A helical surface that mixes small and greasy side chains with acidic ones poses a double problem: a binder must cover the hydrocarbon without stranding the charges away from water. The zinc finger DksA/TraR C4-type domain-containing protein from Pseudomonadota presented such a site to a 67-residue helical minibinder. All structures and binding effects described here came from calculation rather than experiment.

Target sequence: MSSFTINRVPGGDYMNPAQKEFFEGVLRARLGEVADSARAAKEALAGLGIAADALDQGLIEEERNTLYRTLERLNAQSAEITRAIQAIKDDEYGWCEDTGEEIGLERLIAQPTAKLSAVAQARMESAAAHYNR

Starting binder: SPVRAMLRVLAQLAIDLIERLKESGGNDERIRERLEEIIEQIREVAGGDEEILEKIFETFIEVAEEQ

The predicted pose of the binder on its target:
Amino acid sequence: MSSFTINRVPGGDYMNPAQKEFFEGVLRARLGEVADSARAAKEALAGLGIAADALDQGLIEEERNTLYRTLERLNAQSAEITRAIQAIKDDEYGWCEDTGEEIGLERLIAQPTAKLSAVAQARMESAAAHYNR
Amino acid sequence: SPVRAMLRVLAQLAIDLIERLKESGGNDERIRERLEEIIEQIREVAGGDEEILEKIFETFIEVAEEQ
Repeated sequence: MSSFTINRVPGGDYMNPAQKEFFEGVLRARLGEVADSARAAKEALAGLGIAADALDQGLIEEERNTLYRTLERLNAQSAEITRAIQAIKDDEYGWCEDTGEEIGLERLIAQPTAKLSAVAQARMESAAAHYNR
Repeated sequence: SPVRAMLRVLAQLAIDLIERLKESGGNDERIRERLEEIIEQIREVAGGDEEILEKIFETFIEVAEEQ
């Protein structure tokens, strides 16, 4: 859950301008957190290079790989947030991409980058687990 | 917060080292030395915030005691 209070979503018709502005604020705050984390990971990566002579090269490479995987995850999160912000601009935010139904305010508060309703998400995950056996 | 972001990064590195140390039966001095260095960095970044440090170290103990 973001640091925003859960009961501060503006009332009214689904995805009215006030609600869009609220979720854009949540998304931009989260984007800032992702940027802070990416900066921290890059700083840690740079610090590894400075201490290389004191450490086993295998140990250093494993830590480097952890930091690269962290950066990959953060880039993916940044892309999700950016797409959600663009969806607000395109009047598409908050509607399930598969069914066109409302995703719902409670689901979006919990996961502001959601693109699918809970039902559609569960169907997708069930299908993926079946094919990835 | 830049401080919390750095603590999360350092904590993940520490957790990875704890898991590797468990795999080695606790006998890899290089891993222990690196873990100690990262723990010192965590203390420096936390700047005396005992509440955050307590939560981070509780997590380290839980990881060390798993399985």

The first mutant carried V9I in binder helix 1, where valine lay against target A40 and A41. Predicted binding was stronger, and this became the working design. Isoleucine met the same alanines, its extra carbon probably filling space above their short side chains.

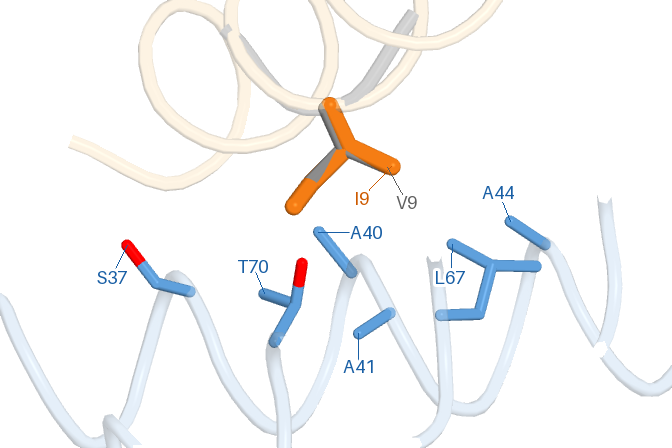
V9I near target A40 and A41, with the old side chain gray, the new one orange and the target blue. Only one of the repeated predictions is pictured each time, with dashes for its possible hydrogen bonds; the text counts only contacts that most of the models share.

Next came R20K and E33R. Binder R20 touched target L59 and E62, forming a salt bridge with the latter; binder E33, in helix 2, had no lasting contact. The mutant ranked better, and both mutations were kept. K20 retained L59 and the salt bridge, R33 stayed clear, and binder R34 gained target I60. That added packing may have helped, but neither mutation could be credited alone.

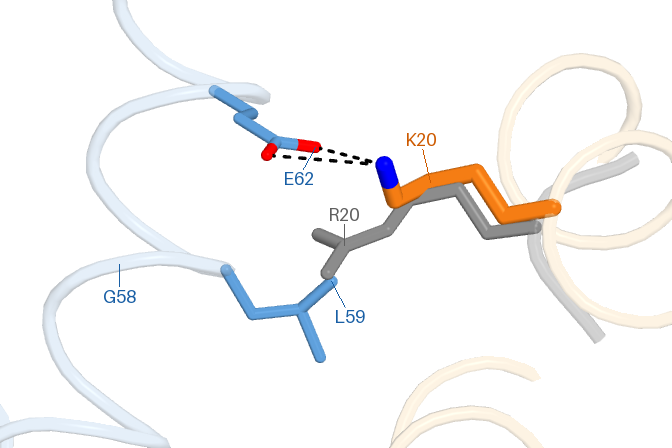
R20K beside target L59 and E62.

Q12M, D16Q, E23A and E29P followed. Binder Q12 grazed target T66 and D16 hydrogen-bonded to it, while the glutamates lay outside the interface. The modelled interface improved, and all four were carried forward. M12 now rested on T66 and Q16 preserved the hydrogen bond. Better packing and less negative charge facing an acidic target were plausible, inseparable contributions.

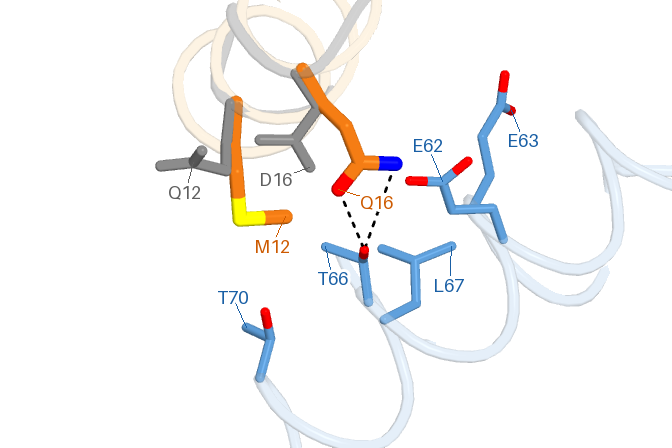
D16Q and Q12M around target T66.

M12P and Q16Y replaced both of those partners of target T66. Predicted binding was far weaker, with no reliable placement of the binder. Proline lacks the backbone NH a helix needs and may have distorted helix 1, although the bulky tyrosine could also have interfered.

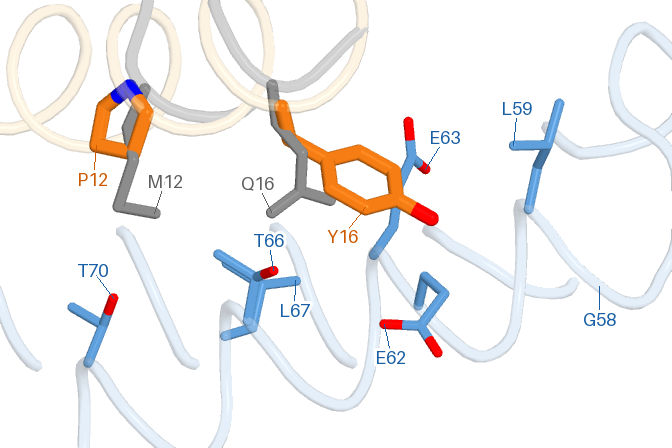
Q16Y and M12P near target E62, E63 and T66.

Another mutant combined L13M, L17K, R30Y and R33F. Binder L13 nestled against target E63, T66 and L67, L17 brushed L59 and E63, R30 leaned on L55, and R33 was free. It ranked much worse, and its binding mode was uncertain. Disturbed packing at position 13 or a partly buried charge at 17 might have been responsible.

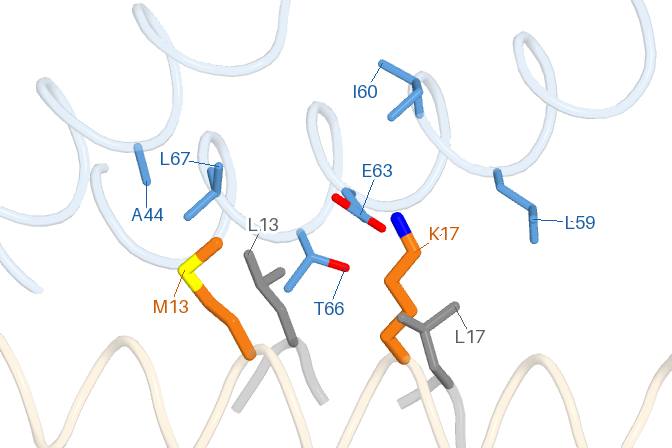
L13M and L17K near target L59, E63, T66 and L67, overlaid on the working design's pose.

I38L altered a helix 2 residue that only skimmed target E63. Predicted binding was essentially unchanged, so isoleucine stayed. Leucine made the same glancing contact, suggesting that either isomer fitted.

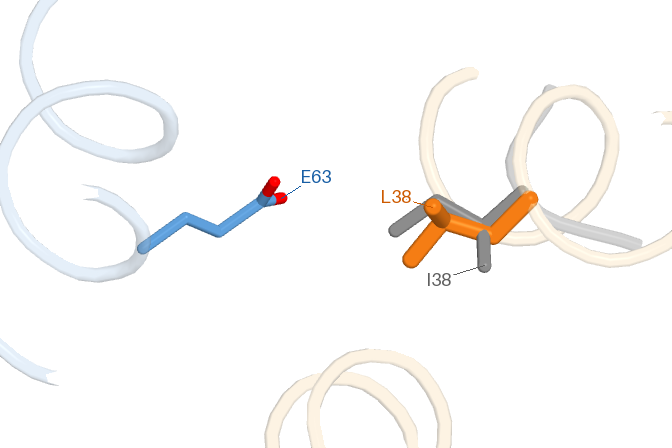
I38L beside target E63.

I9M and K20P changed the binder's contact with target A40 and A41 and its link to L59 and E62. The modelled interface deteriorated severely, leaving no trustworthy arrangement. Proline could not form the salt bridge and probably strained the helix; methionine's effect could not be separated.

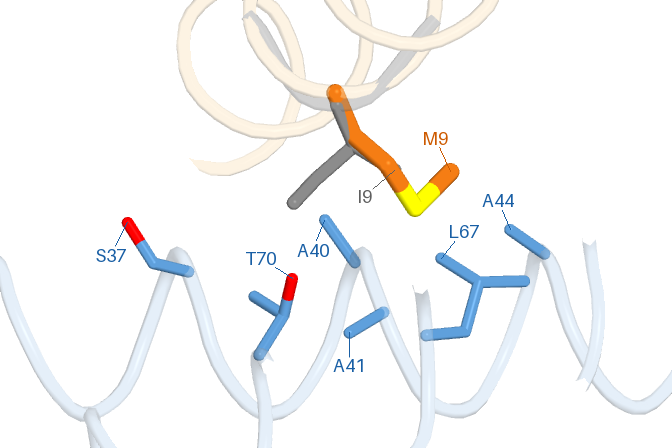
I9M near target A40 and A41, overlaid on the working design's pose.

I31A shortened a helix 2 side chain that pressed on target L59. This single mutation was predicted to diminish binding sharply, and the binder could no longer be positioned with confidence. Alanine presumably left a cavity against L59, between the binder's own helices, or both.

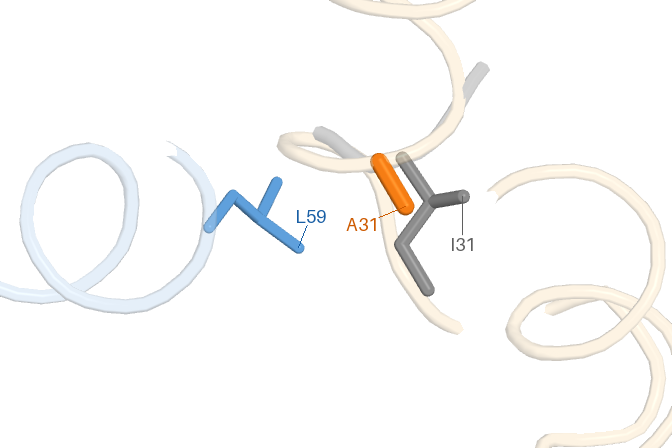
I31A facing target L59, overlaid on the working design's pose.

With A5F, an aromatic ring replaced a helix 1 methyl group that sat against target D36. The mutant ranked far worse. F5 reached target E33, D36 and S37, but the backbone hydrogen bond from binder S1 to D36 disappeared. The ring apparently displaced that bond while offering little to its polar neighbours.

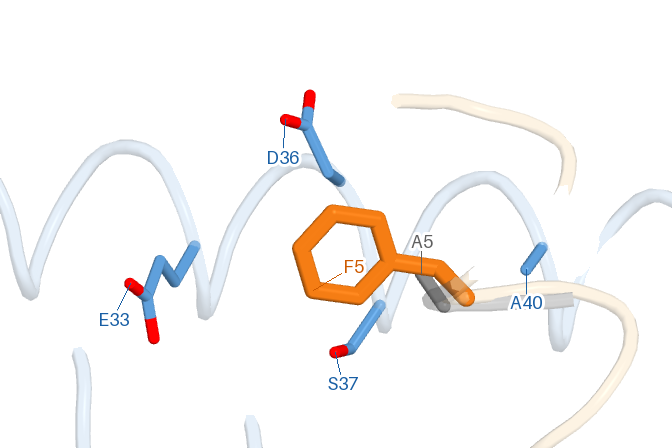
A5F among target E33, D36 and S37.

A5M was then paired with M12H, changing residues that touched target D36 and T66, respectively. Predicted binding weakened greatly, and no dependable complex emerged. Crowding at position 5 would agree with the phenylalanine result, though histidine might also have spoiled the packing on T66.

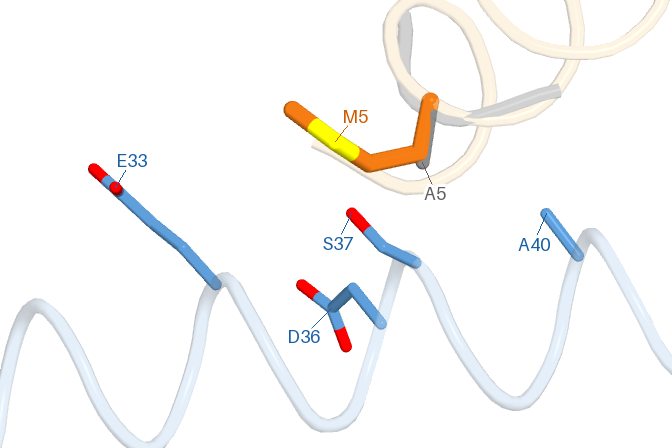
A5M near target D36 and S37.

A5I, L13Y, R30D and R33N came together. Binder A5 had met target D36, L13 the E63, T66 and L67 patch, and R30 L55; R33 had no partner. The modelled interface deteriorated badly, and the binder's position became doubtful. Extra bulk at 5 or 13, or a new carboxylate near target D56, could each have contributed.

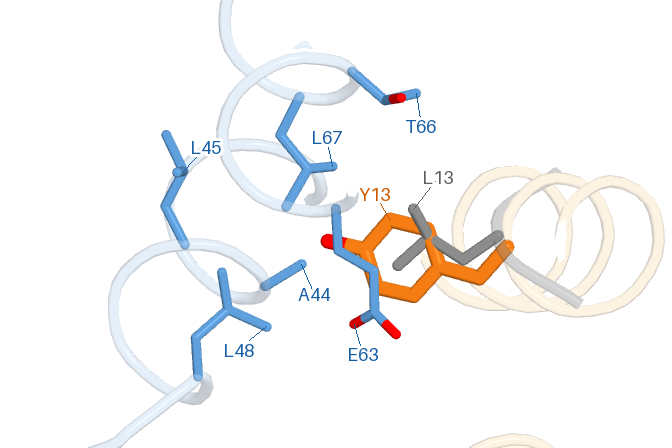
L13Y near target E63, T66 and L67, overlaid on the working design's pose.

In the mutant bearing R8D, R33K, I52T and E54R, only binder R8 had originally reached the target, lightly at S37. It ranked about level with the working design, which was retained. D8 lost that contact, K33 brushed target A54, and the helix 3 positions, 52 and 54, remained apart. Such peripheral changes seemed to matter little.

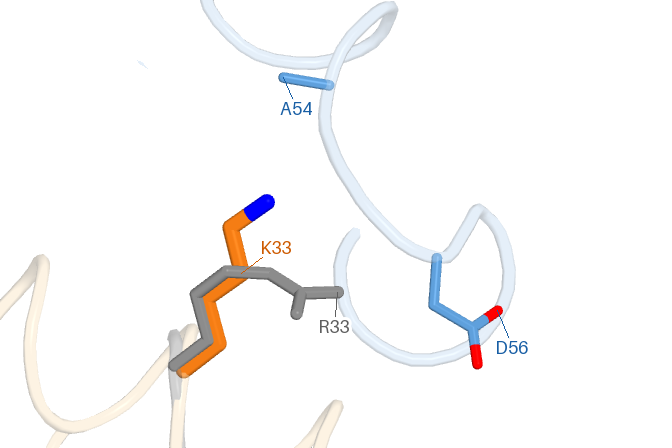
R33K near target A54 and D56.

S1H changed the binder's first residue, whose backbone hydrogen-bonded to target D36. Predicted binding held steady, and serine remained. Histidine made the same bond, as suited an interaction that used the main chain.

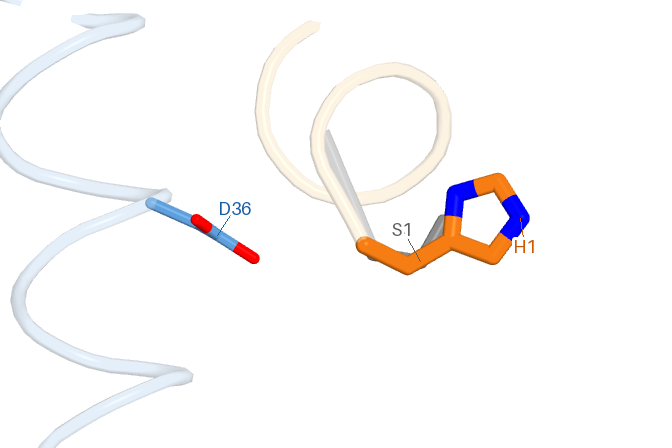
S1H beside target D36.

R8Q and R30I replaced binder arginines that grazed target S37 and lay on L55, respectively. The modelled interface was about as good as before, and neither was adopted. Q8 still skirted S37, while I30 touched L55 and D56. Isoleucine's hydrocarbon may have stood in for arginine's aliphatic stem.

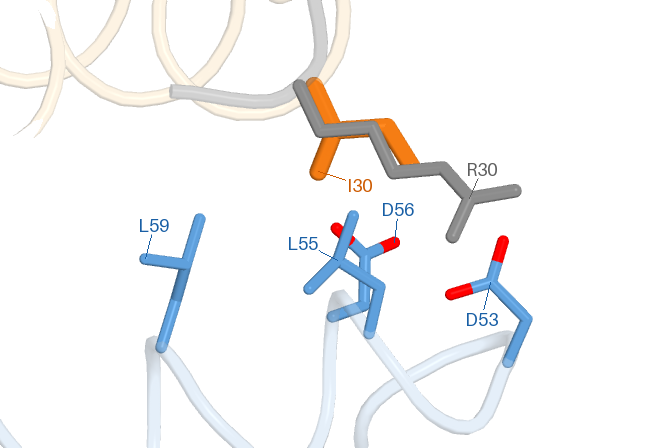
R30I near target L55 and D56.

M6N and R34K involved both interface helices. Binder M6 covered target A40 and E43, while R34 lay against I60 and E63, forming a salt bridge with E63. The mutant ranked much worse and had no credible docking geometry. Asparagine gave up hydrophobic reach, and lysine kept the charge without arginine's broad hydrogen-bonding group; either loss might have sufficed.

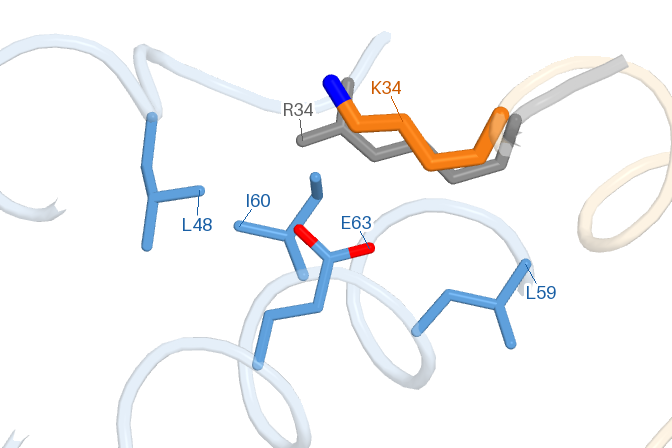
R34K near target I60 and E63, overlaid on the working design's pose.

R8D was also tried with R32K, R33K and E37Q. Binder R8 just reached target S37, and the others had no persistent contact. Predicted binding scarcely moved, so the working design stood. None of the new side chains engaged the target, consistent with positions outside the main interface.

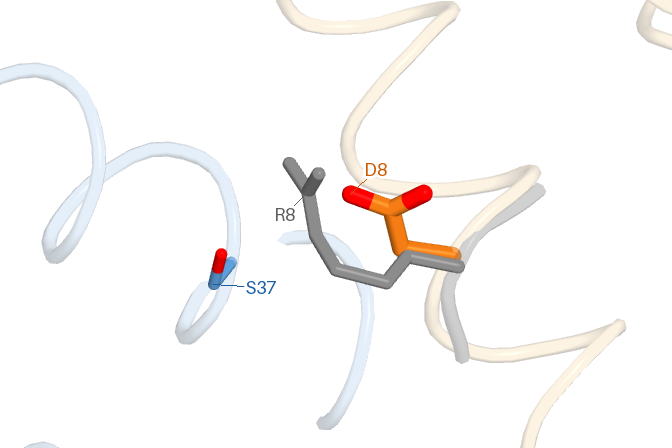
R8D near target S37.

K20R, R33E, Q41M and F60L made up another mutant. Of these binder residues, only K20 met the target, at L59 and through its E62 salt bridge. Predicted binding was far weaker, with the pose unresolved. The contacts did not explain this, since R20 and E33 had both been present at the start. Q41M or F60L may have disturbed the binder's own fold.

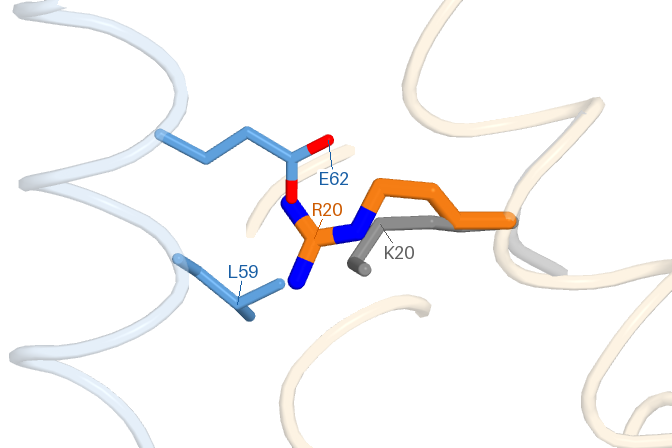
K20R beside target L59 and E62, overlaid on the working design's pose.

The best design was therefore the third mutant, carrying V9I, Q12M, D16Q, R20K, E23A, E29P and E33R. It ranked far better than the starting binder, and its interface was modelled with confidence.

Final binder: SPVRAMLRILAMLAIQLIEKLKASGGNDPRIRRRLEEIIEQIREVAGGDEEILEKIFETFIEVAEEQ

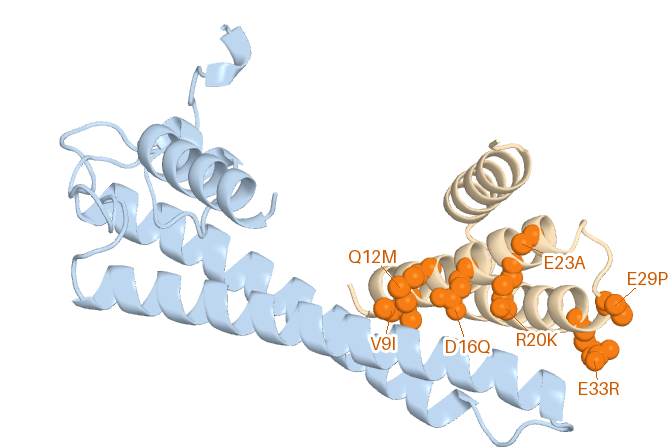
The final complex, with the target pale blue, the binder pale orange and side chains differing from the start as orange spheres.

For this target, the predictions favored aliphatic packing along two binder helices: isoleucine at 9 over target A40 and A41, and isoleucine at 31 against L59, each supported by a single mutation. They also favored a small residue at 5, leaving room for the backbone bond to target D36. With less individual evidence, the preferred design placed binder M6 on target A40 and E43, M12 on T66, and L13 against E63, T66 and L67. Its polar partners were binder Q16, hydrogen-bonding to target T66, and K20 and R34, pairing with target E62 and E63. Binder positions 1, 8, 30, 33 and 38 tolerated the changes seen in neutral mutants. The predictions argued against bulk at 5 and truncation at 31 and, more tentatively, against proline within helix 1 or replacement of M6, L13 or R34.